# Fitting a nanobody to a GNAT acetyltransferase

How can a binder grip a surface that mixes opposite charges with nonpolar patches? This site, on a GNAT family N-acetyltransferase from Carnobacteriaceae, sets lysine, arginine and glutamates among tyrosines and a proline, across a helix and nearby loops.

Target sequence: MITYSMTKEITDEQLRQLYTSVGWCAYTNTFDDLSILLDKAIQVITAWDDNKLVGLIRTIGDGVYVEVIQDLLVLPEYQGNGIGKYLLTRACEGAEDKKQVFLLTESGAENKKALSFYSKQPYFSAFSGISITGFYKTQHILK

Starting nanobody: EVQLVESGGGVVQPGGSLRLSCVASRITDGPRTMAWYRQTPGNQRDWLATILRRGSTNYADSVKGRFTVSRDNAKNTVYLQMNSLRPEDTALYYCRDLLDDYWGQGTLVTVSS

Backbone model:
Amino acid sequence: MITYSMTKEITDEQLRQLYTSVGWCAYTNTFDDLSILLDKAIQVITAWDDNKLVGLIRTIGDGVYVEVIQDLLVLPEYQGNGIGKYLLTRACEGAEDKKQVFLLTESGAENKKALSFYSKQPYFSAFSGISITGFYKTQHILK
Amino acid sequence: EVQLVESGGGVVQPGGSLRLSCVASRITDGPRTMAWYRQTPGNQRDWLATILRRGSTNYADSVKGRFTVSRDNAKNTVYLQMNSLRPEDTALYYCRDLLDDYWGQGTLVTVSS
């Protein structure tokens, strides 16, 4: 039975197990303690199979006007069971008082499954359907 | 378990209006994020509109400007106001609890002259 929690009291070991299972090496390579990802988060919502962390959504923002859905992770063996939909719905509910809510993800063919999932969710418009464009900069973070 | 009952469907002429209701019961954790869908025979259910717990909304392009979703949390009810109805709006209309993925049984809307 899957249960959900809004606690930020999550161990580094639990976070590393989840993030490495989905191949998100950028965070695990950058930080010695992944709990630092939660310190500035606006929302952290987790999914549990007993004591096993099986899913997480993390949002960031200014707490006032804008919120960004930054991470949505579900263990591969738990995908397709509605966990991602539940986490996303709760995050959208928690961000209801924000004027702008964004989700950014890679647009390439290697991200096709995630793009298909997000496009089916009844919360968002793609940038191509509205008058918004994006620019970004990526940098290496040195120790 | 949440139970959802739609009502307000009927027969209406093109250009007419209807207001659908979705009453939710057995709710234990406050108002639910709800959506309206419709389905024609042999097709998948199409999303129309979403309303969050506190009233924030978003709409499918096909109905934006003609349909309005609203809620009365004191009555655990979500509404779909449908204006400027067209024959292609003829369908079975469902409400859906997006959090736990429950559906109502649907209410039939027929738009014909």

All structures and binding outcomes here come from computer prediction, not experiment. Numbering is sequential along each chain, without an antibody scheme. Every substitution is in the binder, and each variant is built from and compared with the incumbent, the best design so far.

## Arg54Asn

In CDR2, Arg54 forms a salt bridge with target Glu96 and hydrogen-bonds to the target backbone at Glu93. What is the verdict on asparagine here?

Result: Unfavorable, with far weaker predicted binding and no reliable pose. Short, neutral asparagine probably cannot replace arginine's reach and charge.

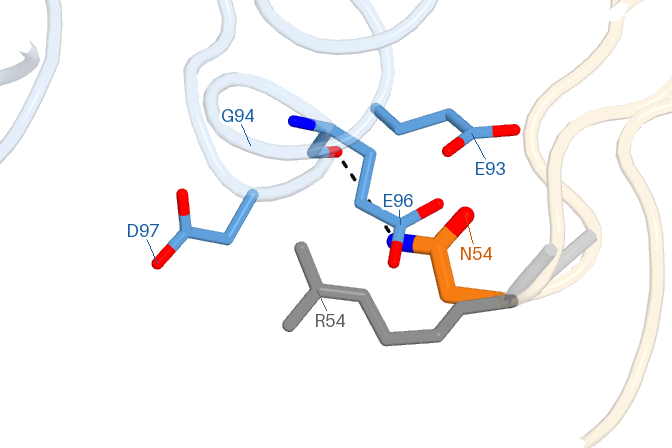
Arg54Asn near target Glu93 and Glu96, with the old side chain gray, the new one orange and target residues blue. In every panel, a dashed line is a polar contact in that particular model; the text follows the consensus of the predictions, so the two can differ.

## Leu52Phe, Gly55Tyr and Asp101Glu

In CDR2, Leu52 rests against target Glu96 and Tyr123, and Gly55's backbone hydrogen-bonds to that glutamate. Asp101, in CDR3, has no lasting contact. Do these substitutions affect binding at all?

Result: Yes, they greatly strengthen predicted binding, and this variant becomes the incumbent. Phe52 additionally reaches target Cys92 and Glu93, Tyr55 lies against target Glu96, and Glu101 makes no stable contact. The rings plausibly bury more surface, though no substitution is tested alone.

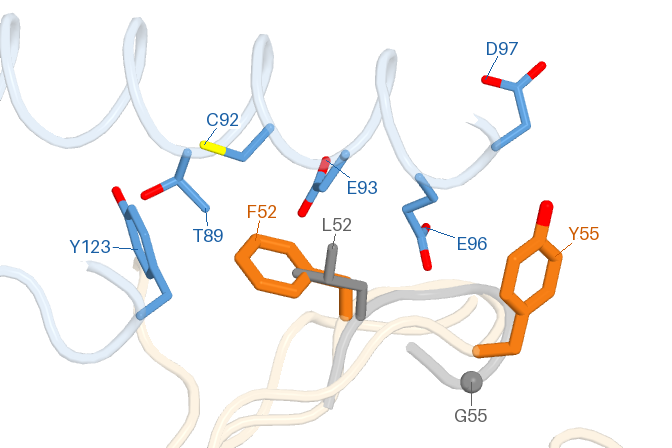
Leu52Phe and Gly55Tyr near target Cys92, Glu93, Glu96 and Tyr123.

## Arg53Glu

CDR2's Arg53 pairs with target Glu93 but also sits near the positive target Arg90. Should we expect reversing its charge to change binding?

Result: Yes, much for the worse in the prediction. Glu53 keeps only a backbone hydrogen bond to target Glu96. Facing two glutamates with another acid probably costs more than relieving the repulsion saves.

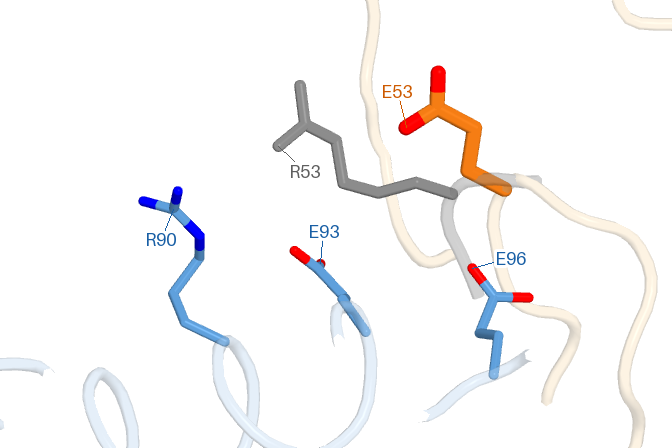
Arg53Glu near target Arg90, Glu93 and Glu96.

## Phe52Arg, Asn58Met and Leu99Glu

Phe52 and Asn58, both in CDR2, touch target Tyr123, with Asn58 hydrogen-bonding to its backbone. CDR3's Leu99 lies on target Lys85, Tyr86 and Thr89. What is the verdict on this trio?

Result: Unfavorable, with far weaker modelled binding and no dependable pose. Charging two nonpolar contacts may be costly, and methionine lacks asparagine's amide, but these effects cannot be separated.

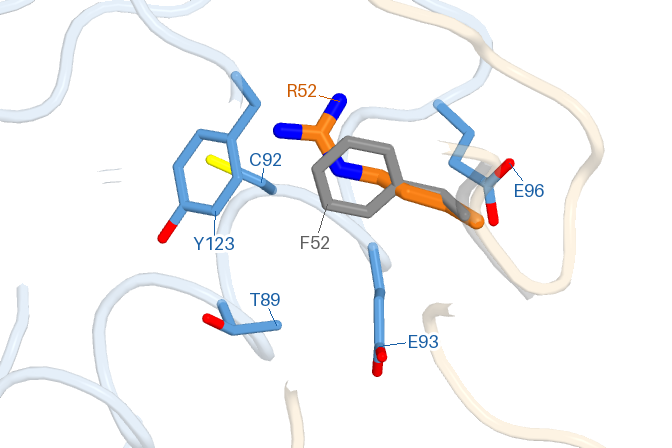
Phe52Arg, laid onto the incumbent's pose, near target Cys92, Glu93, Glu96 and Tyr123.

## Phe52Ile and Ser56Ala

Phe52 spans four target residues, while Ser56, also in CDR2, hydrogen-bonds to target Glu96 through both backbone and side chain. Does trimming them matter?

Result: Yes, it sharply weakens predicted binding. Ile52 retains target Cys92 and Glu93 but loses Glu96 and Tyr123, and Ala56 makes neither hydrogen bond. Either loss could be responsible.

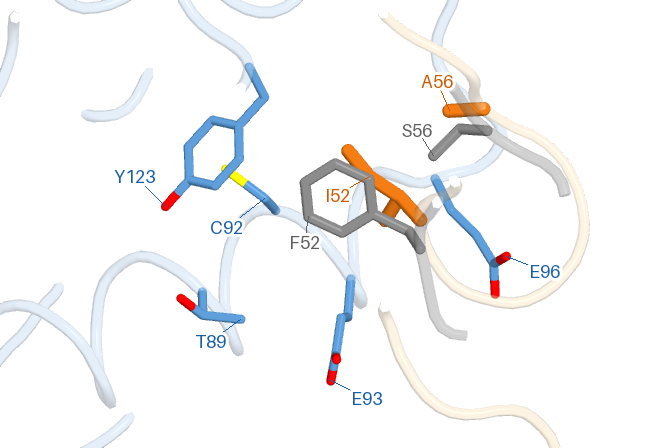
Phe52Ile and Ser56Ala near target Cys92, Glu93, Glu96 and Tyr123.

## Thr50Val, Ser56Asn and Leu99Gly

CDR2's Thr50 hydrogen-bonds to the target backbone at Pro122, Ser56 holds target Glu96, and Leu99 covers the helix. Should we expect binding to stay intact?

Result: No, it is predicted to become much worse, and no convincing pose emerges. Valine lacks the hydroxyl, asparagine alters the bonding geometry and glycine has no side chain to pack, so each may contribute.

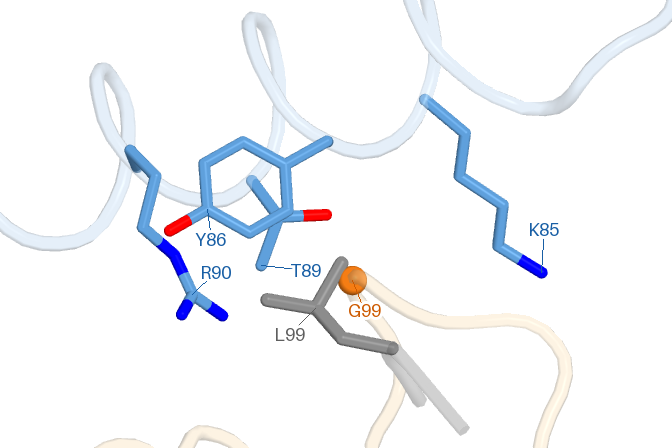
Leu99Gly near target Lys85, Tyr86, Thr89 and Arg90.

## Leu99Gln

Leu99 contacts target Lys85, Tyr86 and Thr89. What is the verdict on a polar replacement of similar size?

Result: Unfavorable, with much weaker computed binding. Gln99 touches only target Tyr86, and the binder's neighboring Leu98 loses its contacts with target Lys85 and Tyr123. This patch appears to prefer hydrocarbon to an amide.

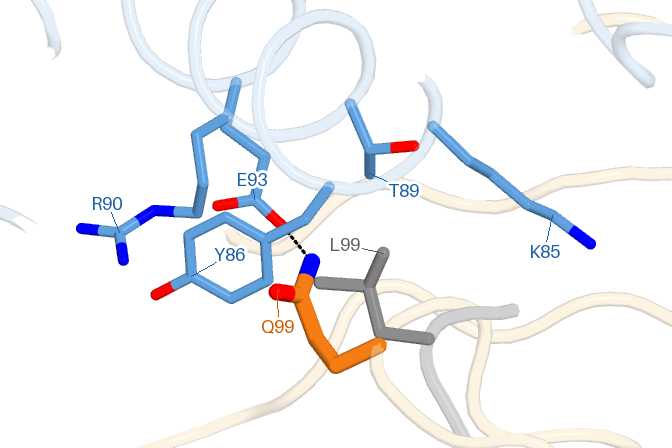
Leu99Gln near target Lys85, Tyr86 and Thr89.

## Arg54Gln and Leu99Val

Arg54 supplies a salt bridge to target Glu96, and Leu99 sits on the helix. Do glutamine and valine make any difference?

Result: Yes, predicted binding weakens greatly. Gln54 still touches target Glu96 but without the salt bridge, while Val99 meets target Tyr86 and Arg90, leaving Lys85 and Thr89. Lost charge would fit the Arg54Asn result, though valine's shorter reach may also matter.

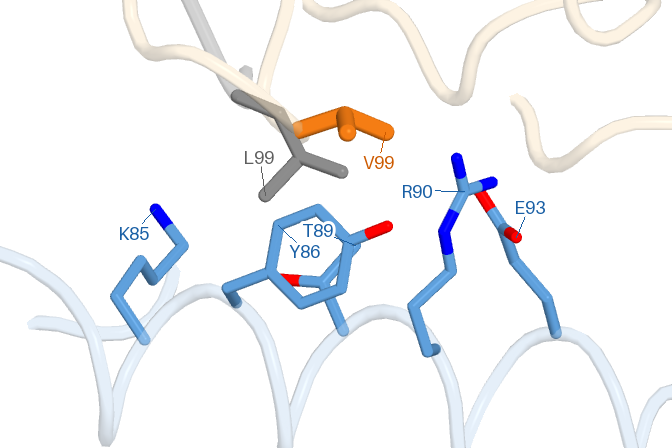
Leu99Val near target Lys85, Tyr86, Thr89 and Arg90.

## Tyr55Phe and Ser56Gly

Both Tyr55 and Ser56 lie against target Glu96. Should we expect removing their hydroxyls to change binding?

Result: Yes, for the worse in the prediction. Phe55 keeps its contacts and adds target Asp97, but Gly56 retains only the backbone hydrogen bond. The missing serine side chain is a plausible, unproven cause.

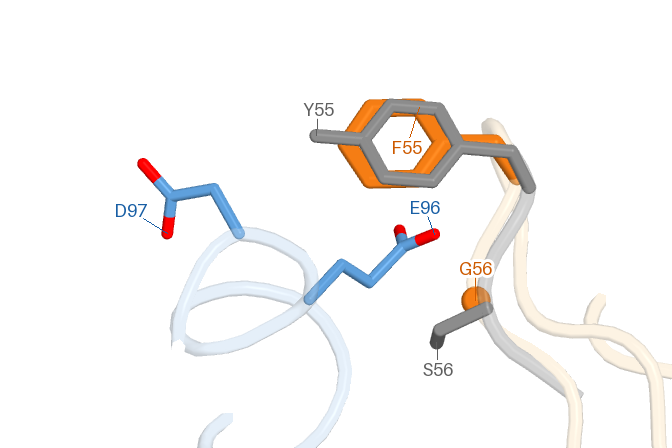
Tyr55Phe and Ser56Gly near target Glu96 and Asp97.

## Arg96Lys and Leu99Ile

In CDR3, the binder's Arg96 sits near the like-charged target Lys85, which Leu99 touches along with Tyr86 and Thr89. What is the verdict on two conservative substitutions?

Result: Favorable, with stronger predicted binding, making this the incumbent. Binder Lys96 still faces a like charge, Ile99 covers target Tyr86, Thr89 and Arg90, and binder Asp29 gains a salt bridge to that arginine. Isoleucine may fit the helix better, but the credit cannot be divided.

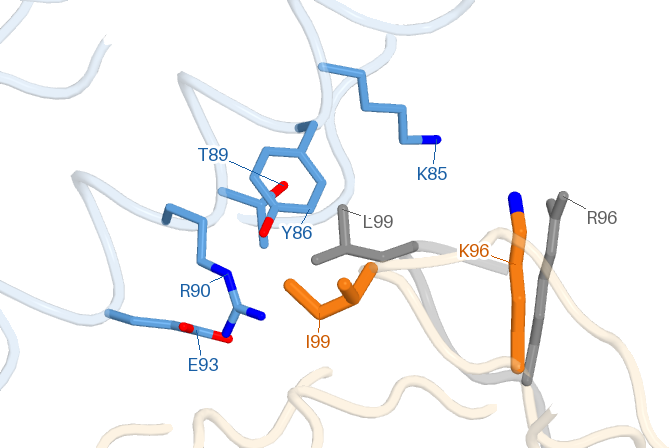
Arg96Lys and Leu99Ile near target Lys85, Tyr86, Thr89 and Arg90.

## Arg53Gly

Arg53 leans on target Glu93, still close to target Arg90. Does removing its side chain do anything?

Result: Yes, predicted binding falls steeply, with no trustworthy pose. Lost contact and a more flexible loop could both contribute.

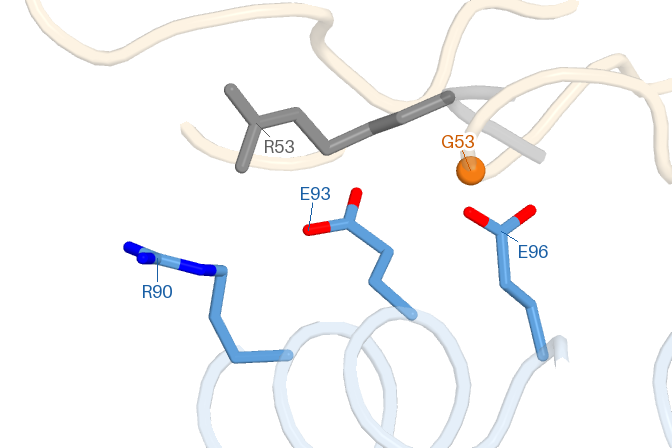
Arg53Gly near target Arg90, Glu93 and Glu96.

## Phe52Glu, Asn58Lys and Glu101Ala

Phe52 lies between target Glu93 and Glu96, Asn58 bonds to the target backbone at Tyr123, and Glu101 now pairs with target Lys85. Should we expect binding to change?

Result: Yes, much for the worse as modelled, and the pose is uncertain. Glu52 would put an acid among acids and Ala101 cannot form a salt bridge, but no single cause is established.

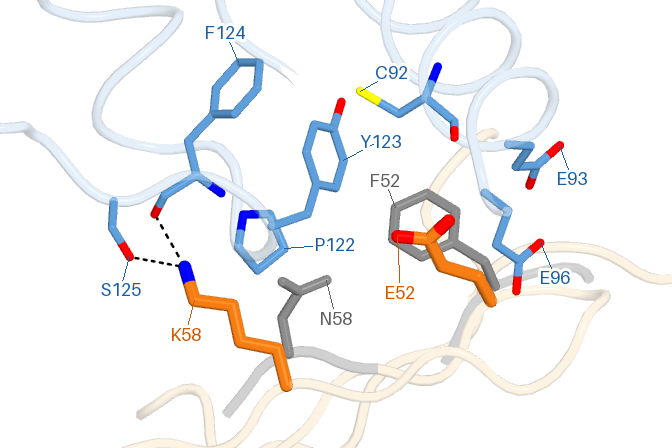
Phe52Glu and Asn58Lys near target Glu93, Glu96, Pro122 and Tyr123.

## Arg53Asn

Arg53 touches target Glu93, and its backbone hydrogen-bonds to target Glu96. What is the verdict on a neutral, polar substitute?

Result: Unfavorable, with far weaker predicted binding. Asn53 keeps the first contact but loses the hydrogen bond. Together with the glutamate and glycine variants, this suggests that a long, positive side chain belongs here.

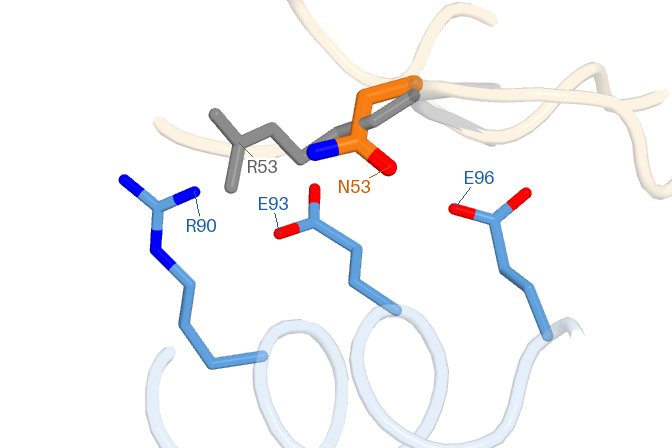
Arg53Asn near target Arg90, Glu93 and Glu96.

## Thr33Tyr

CDR1's Thr33 nestles against target Thr89 and hydrogen-bonds to target Glu93. Does a larger hydroxyl-bearing residue affect binding?

Result: Yes, it greatly weakens predicted binding and leaves no reliable pose. The ring is probably too bulky for this spot against the helix.

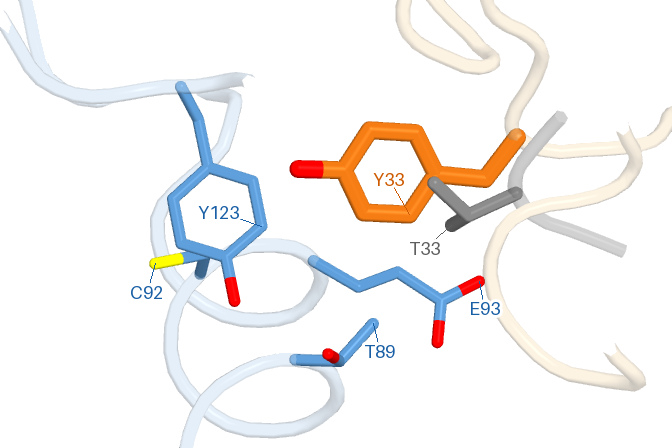
Thr33Tyr near target Thr89, Cys92, Glu93 and Tyr123.

## Met34Val

Met34, in CDR1, makes no persistent contact with the target. Should we expect valine to leave binding unchanged?

Result: No, predicted binding changes for the better, and this variant becomes the incumbent. Val34 has no stable target contact either, so the contacts do not explain the gain.

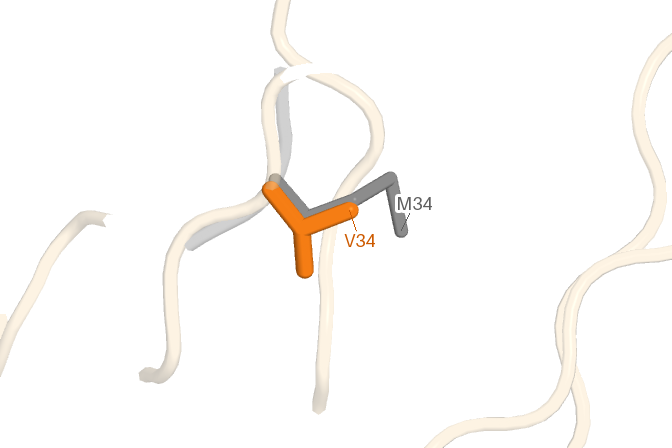
Met34Val, with no target residue close enough to draw.

## Asp29Pro, Tyr55Gly and Ser56Glu

CDR1's Asp29 pairs with target Arg90, while Tyr55 and Ser56 hold target Glu96. What is the verdict on replacing all three?

Result: Unfavorable, with far weaker predicted binding. Pro29 loses the salt bridge, Gly55 loses the ring's packing, and Glu56 brings negative charge beside target Glu96 without serine's side-chain hydrogen bond. All three may contribute.

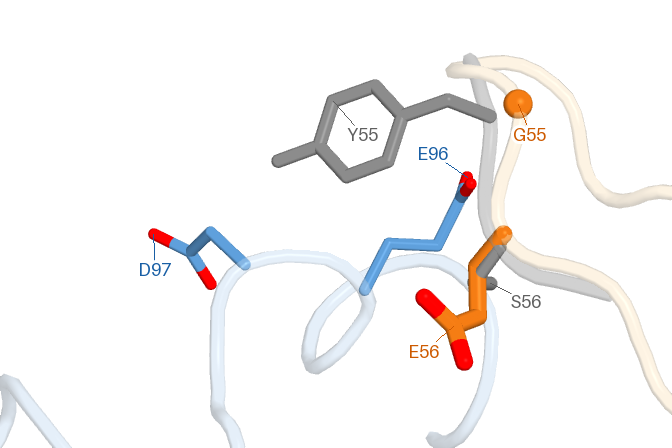
Tyr55Gly and Ser56Glu near target Glu96 and Asp97.

## What this target wants

The best design carries Met34Val, Leu52Phe, Gly55Tyr, Arg96Lys, Leu99Ile and Asp101Glu. Its interface is modelled with confidence, and it is predicted to bind far better than the starting nanobody.

Final nanobody: EVQLVESGGGVVQPGGSLRLSCVASRITDGPRTVAWYRQTPGNQRDWLATIFRRYSTNYADSVKGRFTVSRDNAKNTVYLQMNSLRPEDTALYYCKDLIDEYWGQGTLVTVSS

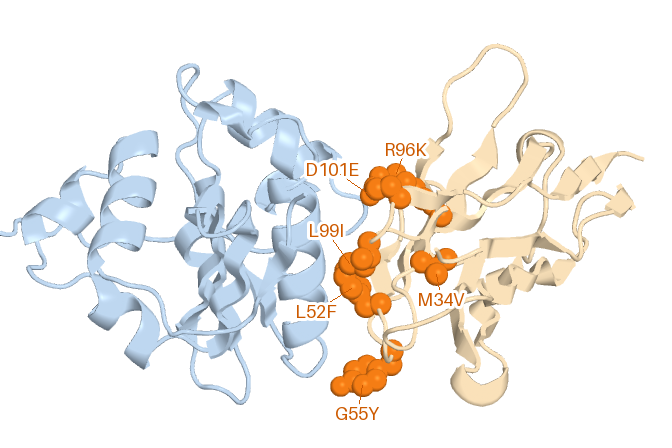
The final complex, with the target pale blue, the binder pale orange and substituted side chains as orange spheres.

The predictions favor a CDR2 built around target Glu93 and Glu96. Arginines at binder positions 53 and 54 supply charge and reach. Variants that change several residues also point, less firmly, to aromatic rings at 52 and 55 and serine's small hydroxyl at 56.

Against the helix, the predictions favor a small polar threonine at binder position 33 and a branched hydrocarbon, isoleucine or leucine, at 99, with valine at 34 helping for reasons unknown. Binder Trp47, Thr50, Asn58 and Leu98 hold target Pro122 and Tyr123 through packing and hydrogen bonds to the target backbone, while binder Asp29 and Glu101 pair with target Arg90 and Lys85, respectively. None of these six is tested alone.

On the binder, the predictions argue against acids facing the target's glutamates, short neutral residues at 53 or 54, bulk at 33 and polar side chains at 99.